# Nanobody recognition of the NifT/FixU protein

The target was the NifT/FixU protein from Pseudomonadota.

Target sequence: MKVMVRRTAKGPSIYVPKKDLEQPVVEMEHPALWGGWVRLKNGWVLDLPEMAADTRLPVTVEARRRGEE

Starting nanobody, numbered sequentially along its chain: ELQLVESGGGLVQAGGSLTVSCAASGRIDKSYAIGWSRQAPGKERELVAGILYGDLLFYADTVKGRFTISRDNAKNTLYLQMNSLKPEDTAMYYCAAVNSGAGGGYKFYWGQGTQVTVSG

In silico complex, binder last:
Amino acid sequence: MKVMVRRTAKGPSIYVPKKDLEQPVVEMEHPALWGGWVRLKNGWVLDLPEMAADTRLPVTVEARRRGEE
Amino acid sequence: ELQLVESGGGLVQAGGSLTVSCAASGRIDKSYAIGWSRQAPGKERELVAGILYGDLLFYADTVKGRFTISRDNAKNTLYLQMNSLKPEDTAMYYCAAVNSGAGGGYKFYWGQGTQVTVSG
Repeated sequence: MKVMVRRTAKGPSIYVPKKDLEQPVVEMEHPALWGGWVRLKNGWVLDLPEMAADTRLPVTVEARRRGEE
Repeated sequence: ELQLVESGGGLVQAGGSLTVSCAASGRIDKSYAIGWSRQAPGKERELVAGILYGDLLFYADTVKGRFTISRDNAKNTLYLQMNSLKPEDTAMYYCAAVNSGAGGGYKFYWGQGTQVTVSG
């Protein structure tokens, strides 16, 4: 699914344009964001693709929601 | 090669406080995303607090308001102040750093960990 990874004053957040849904990241696997899992406030867990370590936010990427294959 | 060494772990009563430290063998400047991860037995390692790229602070929801990440650039040291500790905070706490590797990928640096045990 396509998601936008954003910086906010309260930390990283995920915006899903197709659903007009924004959720803060409440847990993550490691400091780089990329190539790891993130958990959203609504309980979703997304696997983020690998990206360059210096990737600037915001950026739209293809993520996989766990439990949806 | 950057090396990270954690210290300050121990046994603490629930409701108590503890500070863990991470000494780096080199400068951990803005070219690094840095943070504290933890792993309890049988669980995935998770980032509990971080200073991400662009100096973006992150705290896991389970530790917000209780934990504070900071760094002392003059000492190349990262700190995690842990207050209001709960038994669920019991884990091995790892210092972590990430930057771009020589081939353009990520280069991950992990310490050996320091055990924090919270008795209830």

All structures and binding outcomes described here were computational predictions, and none was measured.

## CDR loops along the target surface

The first variant combined A33Y, F58Y and S100Y. In the starting nanobody, A33 of CDR1 rested on target P31, F58 of CDR2 covered target P12 and V25 through M28, and S100 of CDR3 grazed target A53 and D54. The variant ranked worse, leaving the start as the incumbent, the best design so far. No reliable pose emerged. Added bulk may have crowded the interface, but no single mutation could be blamed.

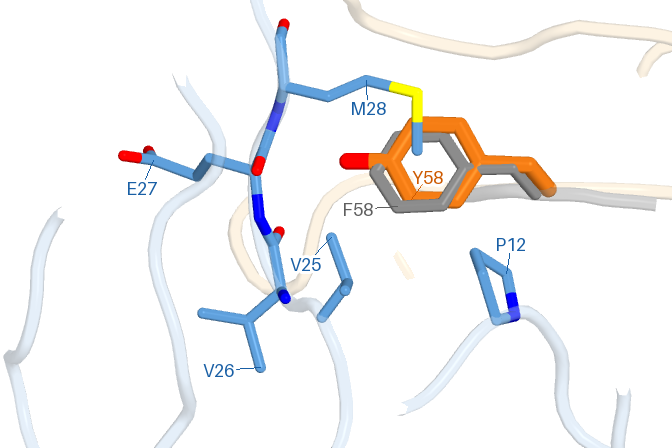
F58Y, laid onto the earlier pose near target P12 and V25 through M28, with the old side chain gray, the new one orange and target residues blue. The close-ups each come from a single predicted structure, whose polar contacts are dashed; the description keeps to bonds found in a majority of the models.

Y106R replaced a CDR3 tyrosine that lay against target A32, W34, M51 and A52 and hydrogen-bonded to the M51 backbone. This mutation was predicted to strengthen binding greatly, and the variant became the incumbent. The arginine formed a hydrogen bond to the backbone of target W34 and a salt bridge with target E50. A long, flexible side chain probably fitted here better than a rigid ring, with the complementary charge a possible further benefit.

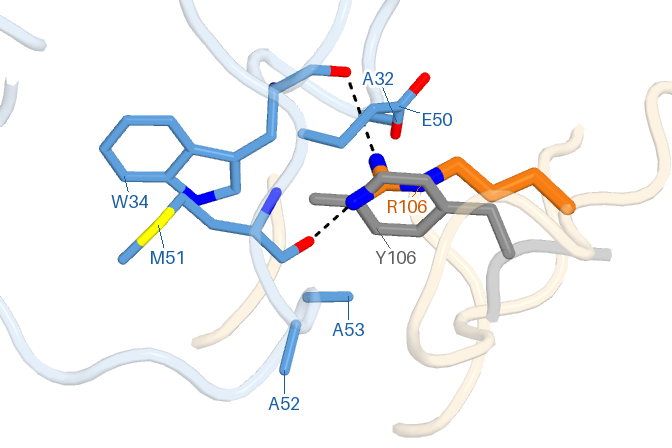
Y106R beside target A32, W34 and E50 through A53.

L52F enlarged a CDR2 leucine that touched target P12, M28 and P31. The predicted effect was negative, so leucine stayed. The phenylalanine kept target M28 and P31 and exchanged P12 for A32 and L33. Binder D55 gained a salt bridge with target R7, but binder G54 lost its backbone hydrogen bond to that arginine, and binder A33 left target P31. Accommodating the ring apparently cost more than its new contacts returned.

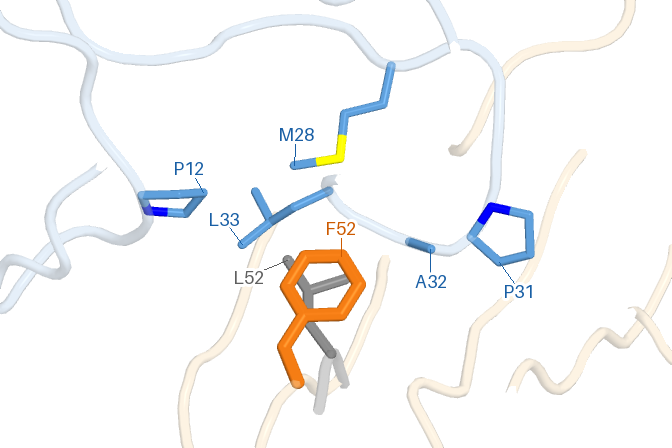
L52F among target P12, M28, P31, A32 and L33.

G35S and F58V were tested together. Binder G35 only brushed target P31, whereas binder F58 spanned target P12 and V25 through M28. The pair ranked far worse and was discarded. The complex could not be modelled with confidence. A short, branched valine would probably cover less of that largely nonpolar patch, although the serine could also have interfered.

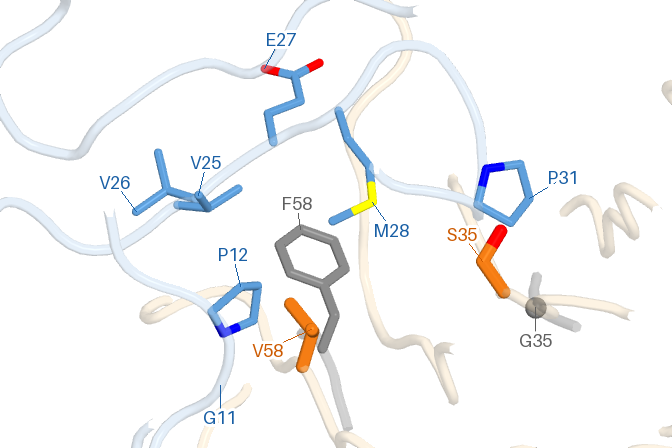
F58V and G35S with target P12, V25 through M28, and P31.

Another variant joined I34Y and G35F, at CDR1 positions in marginal contact with target P31, to R106S, which removed the arginine bonded to target W34 and E50. It was predicted to bind far more weakly, and the incumbent stood. No dependable pose was available to explain this. Positions 34 and 35 usually pack closely within a nanobody's own fold, so aromatic rings may have strained it, and serine lacked the arginine's reach.

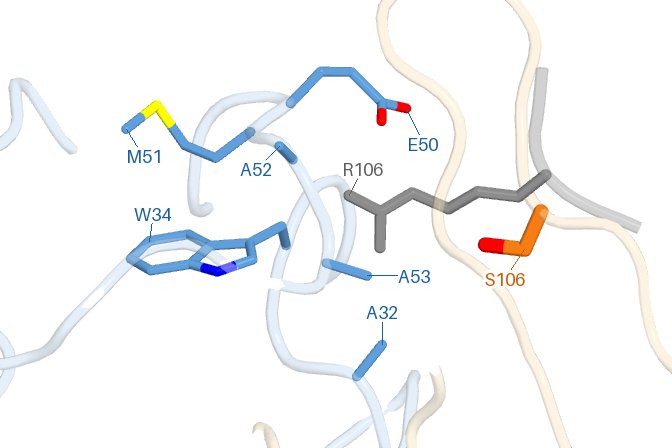
R106S near target W34 and E50 through A53.

L52F was then paired with R106L. In the incumbent, L52 met target P12, M28 and P31, while R106 engaged target E50 and the W34 backbone. Predicted binding was about unchanged, and neither mutation was adopted. Binder F52 again reached target A32 and L33. Binder L106 lay against target W34, E50 and A53, with a backbone hydrogen bond to E50, and binder Y53 moved from target A53 to T55 and L57. Since L52F alone had ranked worse, leucine at 106 appeared to compensate, suggesting that nonpolar packing could substitute for the salt bridge.

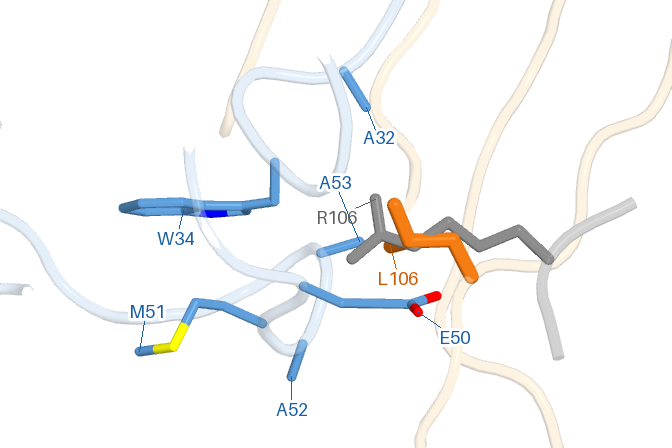
R106L beside target W34, E50 and A53.

## CDR2 beside target P12

L57Q and F58L altered adjacent binder residues, the first skimming target G11 and P12 and the second lying across target P12 and V25 through M28. The predicted effect was strongly negative, and both were dropped. No trustworthy pose was obtained. Every variant that replaced F58 had ranked worse, which suggested a preference for phenylalanine, although each also carried other mutations.

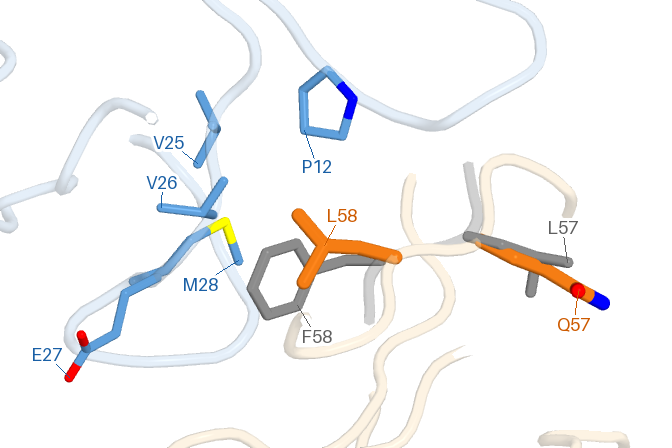
F58L and L57Q near target P12 and V25 through M28.

I34M and L57Y changed two binder residues at the fringe of the interface, I34 near target P31 and L57 near target G11 and P12. The variant was predicted to bind more tightly and became the incumbent, with R106 retained. Both new side chains still made only glancing contact with the target. The contacts therefore did not explain the gain, and neither mutation could be credited separately.

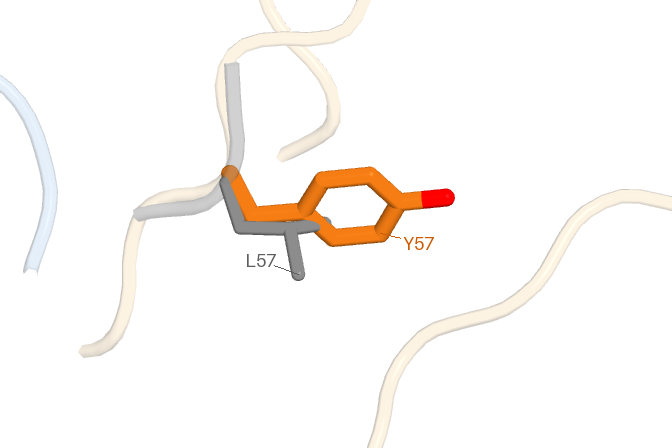
L57Y, with no target residue close enough to be drawn.

## CDR2 and CDR3 between target R7 and A53

Y53W, R106S and F108L came together. Binder Y53 had rested on target A32 and A53, R106 had engaged target A32, W34 and E50, and F108 had leaned on target H30. The variant ranked far worse and was set aside. In a shifted pose, binder W53 lay on target R7, P12 and L57, S106 hydrogen-bonded to the backbone of target M51 and A53, and L108 still met target H30. The framework gained contacts, but binder G54, L56 and F58 lost theirs with target R7, P12 and V25, respectively. Displacement of CDR2 plausibly outweighed the gains.

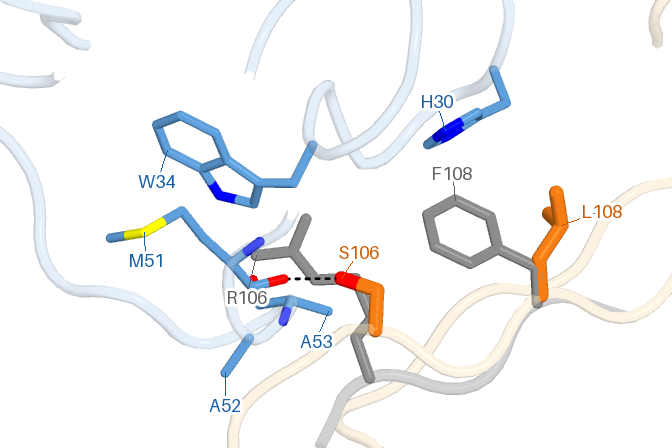
R106S and F108L near target H30, W34 and M51 through A53, with the old binder laid onto the new pose.

A related variant combined Y53W and R106S with S100L. The same tyrosine and arginine contacts were at stake, along with the faint touch of binder S100 on target A53. These mutations were predicted to weaken binding greatly, and none was kept. Binder L100 and S106 both contacted target A53, but the pose shifted again, placing W53 on target R7, P12 and L57. Binder G54 and L56 again lost target R7 and P12. The recurrence implicated Y53W, R106S or both.

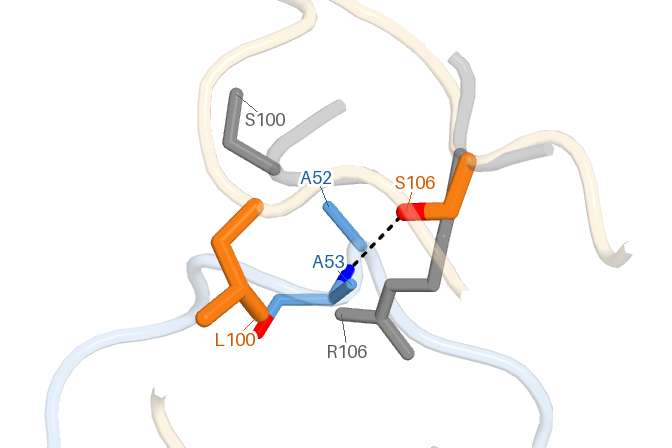
R106S and S100L beside target A52 and A53, with the old binder laid onto the new pose.

G54N and S100Y replaced the glycine whose backbone hydrogen-bonded to target R7 and the serine at the edge of target A53. The variant was predicted to bind far more weakly and was not retained. Binder N54 preserved the hydrogen bond and Y100 settled against target A53, so the contacts offered no clear explanation.

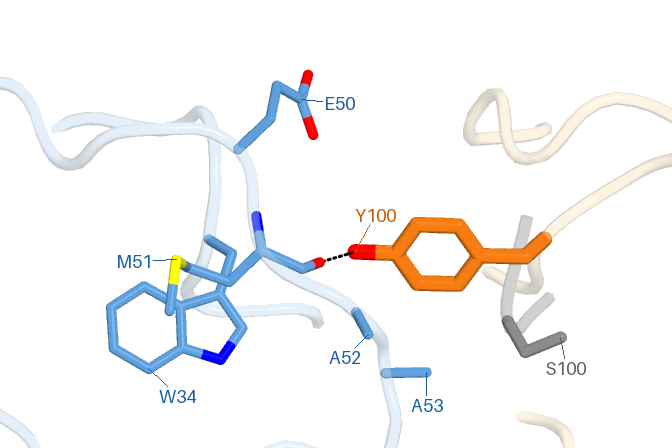
S100Y near target W34 and E50 through A53.

G54E changed only that glycine, the backbone partner of target R7. It ranked worse, and glycine remained. Despite the opposite charge nearby, the glutamate found no stable target contact, and binder L47 and R106 lost their packing against target H30 and A32, respectively. Glycine can adopt backbone angles that other residues disfavor, and this turn may have needed that freedom or simply lacked room for a side chain.

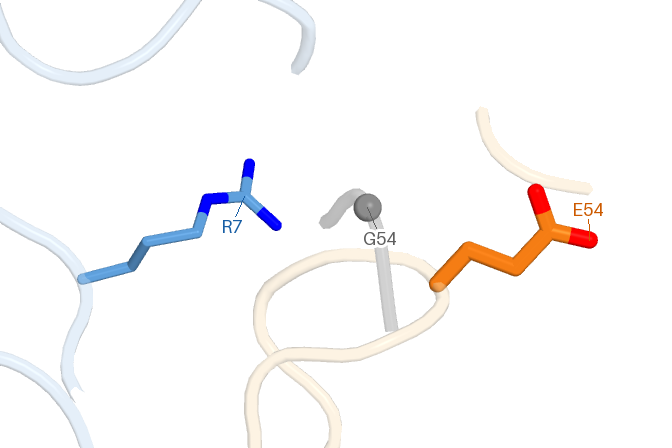
G54E beside target R7.

## CDR1 and CDR2 around target P31

M34L exchanged one nonpolar side chain for another at a binder position that scarcely reached target P31. The predicted effect was neutral, and the incumbent kept methionine. Leucine was equally peripheral, although neighboring binder A33 gained contact with target A32. The two side chains seemed interchangeable here.

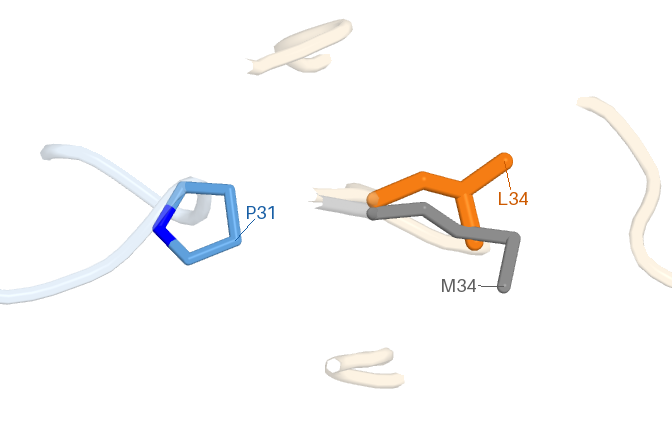
M34L near target P31.

L52F was tested on the current incumbent, in which the leucine touched target M28, P31 and L33. It was predicted to weaken binding and was not adopted. The ring added target A32, and binder A96 and F108 gained target P31. However, binder Y53 lost target A32, binder A33 lost target P31, and binder L47 lost target H30. The adjacent rings of F52 and Y53 may have competed for space.

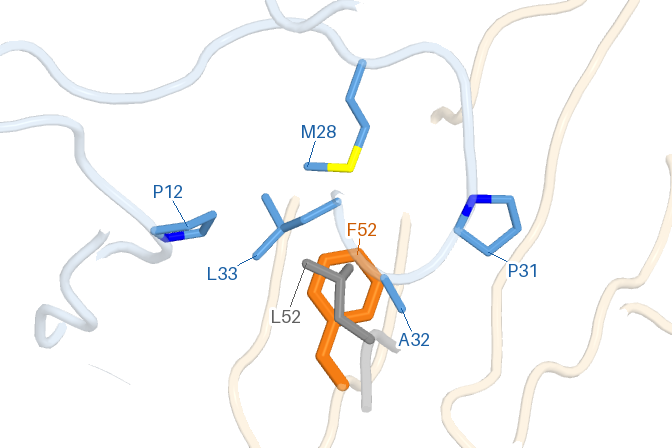
L52F against target M28, P31, A32 and L33.

Y53G removed the binder ring that rested on target A32 and A53. This variant ranked worse, so tyrosine stayed. The glycine only grazed target A53, and despite some new packing elsewhere, binder F58 and D61 lost contact with target P12 and V26, respectively. Removing the ring probably left part of the surface poorly covered.

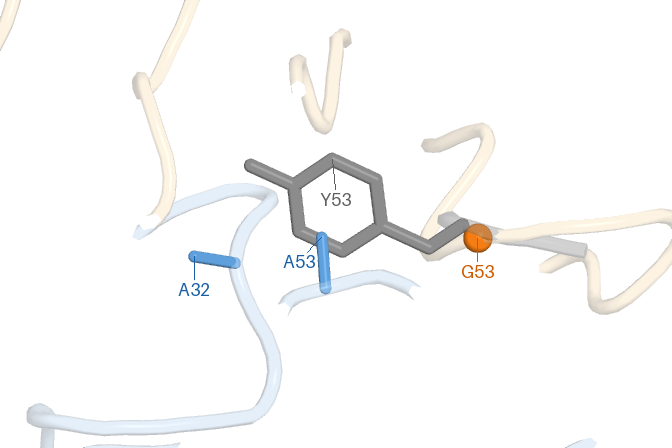
Y53G beside target A32 and A53.

M34L, L52F and Y53G were then combined, replacing the methionine near target P31, the leucine on target M28, P31 and L33, and the tyrosine on target A32 and A53. The predicted effect was positive, and all three entered the incumbent, although separately one had been neutral and two unfavorable. Binder F52 covered target M28, P31, A32 and L33, G53 formed a hydrogen bond between its backbone and that of target A53, and D55 gained a salt bridge with target R7. The likeliest reading was that glycine made room for phenylalanine and let the backbones approach, while phenylalanine took over the contact with target A32. Any contribution from M34L remained unresolved.

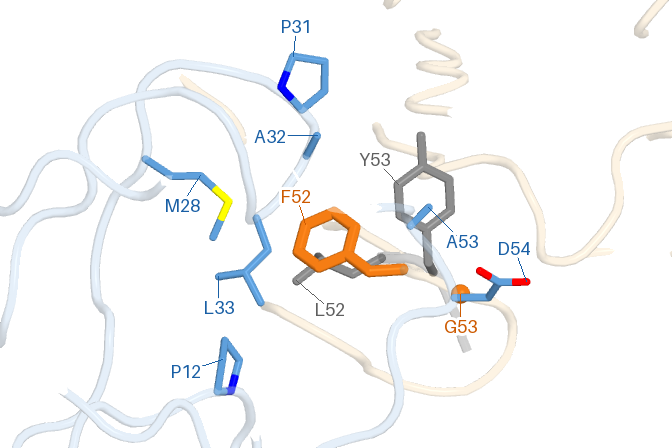
L52F and Y53G with target M28, P31 through L33, and A53.

## Charged contacts at target R7 and E50

D55S, S100F and R106M were introduced together. Binder D55 had paired with target R7, S100 had skirted target M51 through A53, and R106 had paired with target E50 while hydrogen-bonding to the backbone of target W34 and G35. The variant ranked far worse, and the incumbent was retained. No convincing pose emerged. Losing the salt bridges was a plausible cause, but so was the ring at 100, since every variant that enlarged that serine had ranked worse.

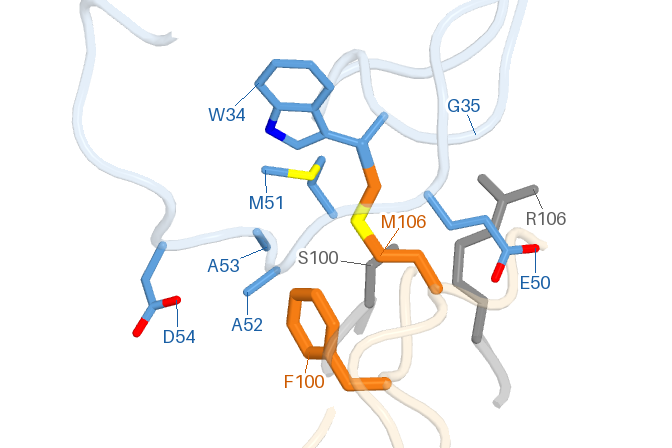
R106M and S100F near target W34, G35 and E50 through D54.

## The interface as a whole

The best design overall was the variant that combined M34L, L52F and Y53G. It differed from the start by I34L, L52F, Y53G, L57Y and Y106R, had a confidently modelled interface, and was predicted to bind far more tightly.

Final sequence: ELQLVESGGGLVQAGGSLTVSCAASGRIDKSYALGWSRQAPGKERELVAGIFGGDLYFYADTVKGRFTISRDNAKNTLYLQMNSLKPEDTAMYYCAAVNSGAGGGRKFYWGQGTQVTVSG

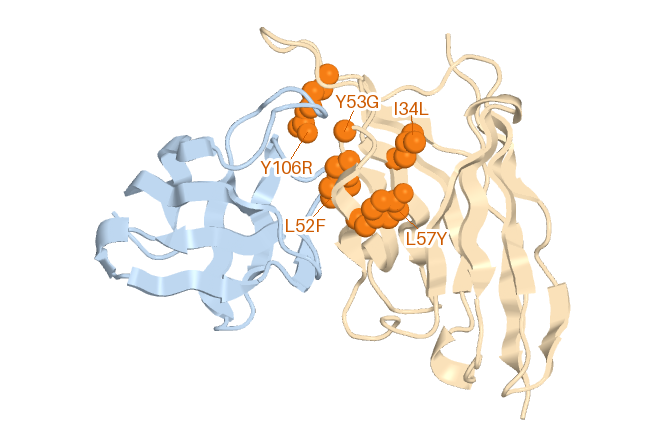
The final complex, with the target pale blue, the binder pale orange and side chains that differ from the start shown as orange spheres.

The predictions favored a nonpolar center with polar contacts on either side. Binder L47, F52, A96, V98 and W110 surrounded target P31, F108 met target H30, and L56 and F58 covered the region around target P12. On one side, binder D55 paired with target R7. On the other, position 106 favored a long side chain reaching target W34 and E50. Arginine there gave the clearest single gain, although leucine also served alongside F52.

Within CDR2, the predictions favored phenylalanine at 52 and glycine at 53 as a pair, with glycine kept at 54. Leucine or methionine suited position 34, and tyrosine was accommodated at 57. They disfavored L52F or Y53G alone and glutamate at 54. On the less certain evidence of combined mutations, they also argued against replacing F58, enlarging binder G35 or S100, placing tryptophan at 53, or shortening residue 106 to serine.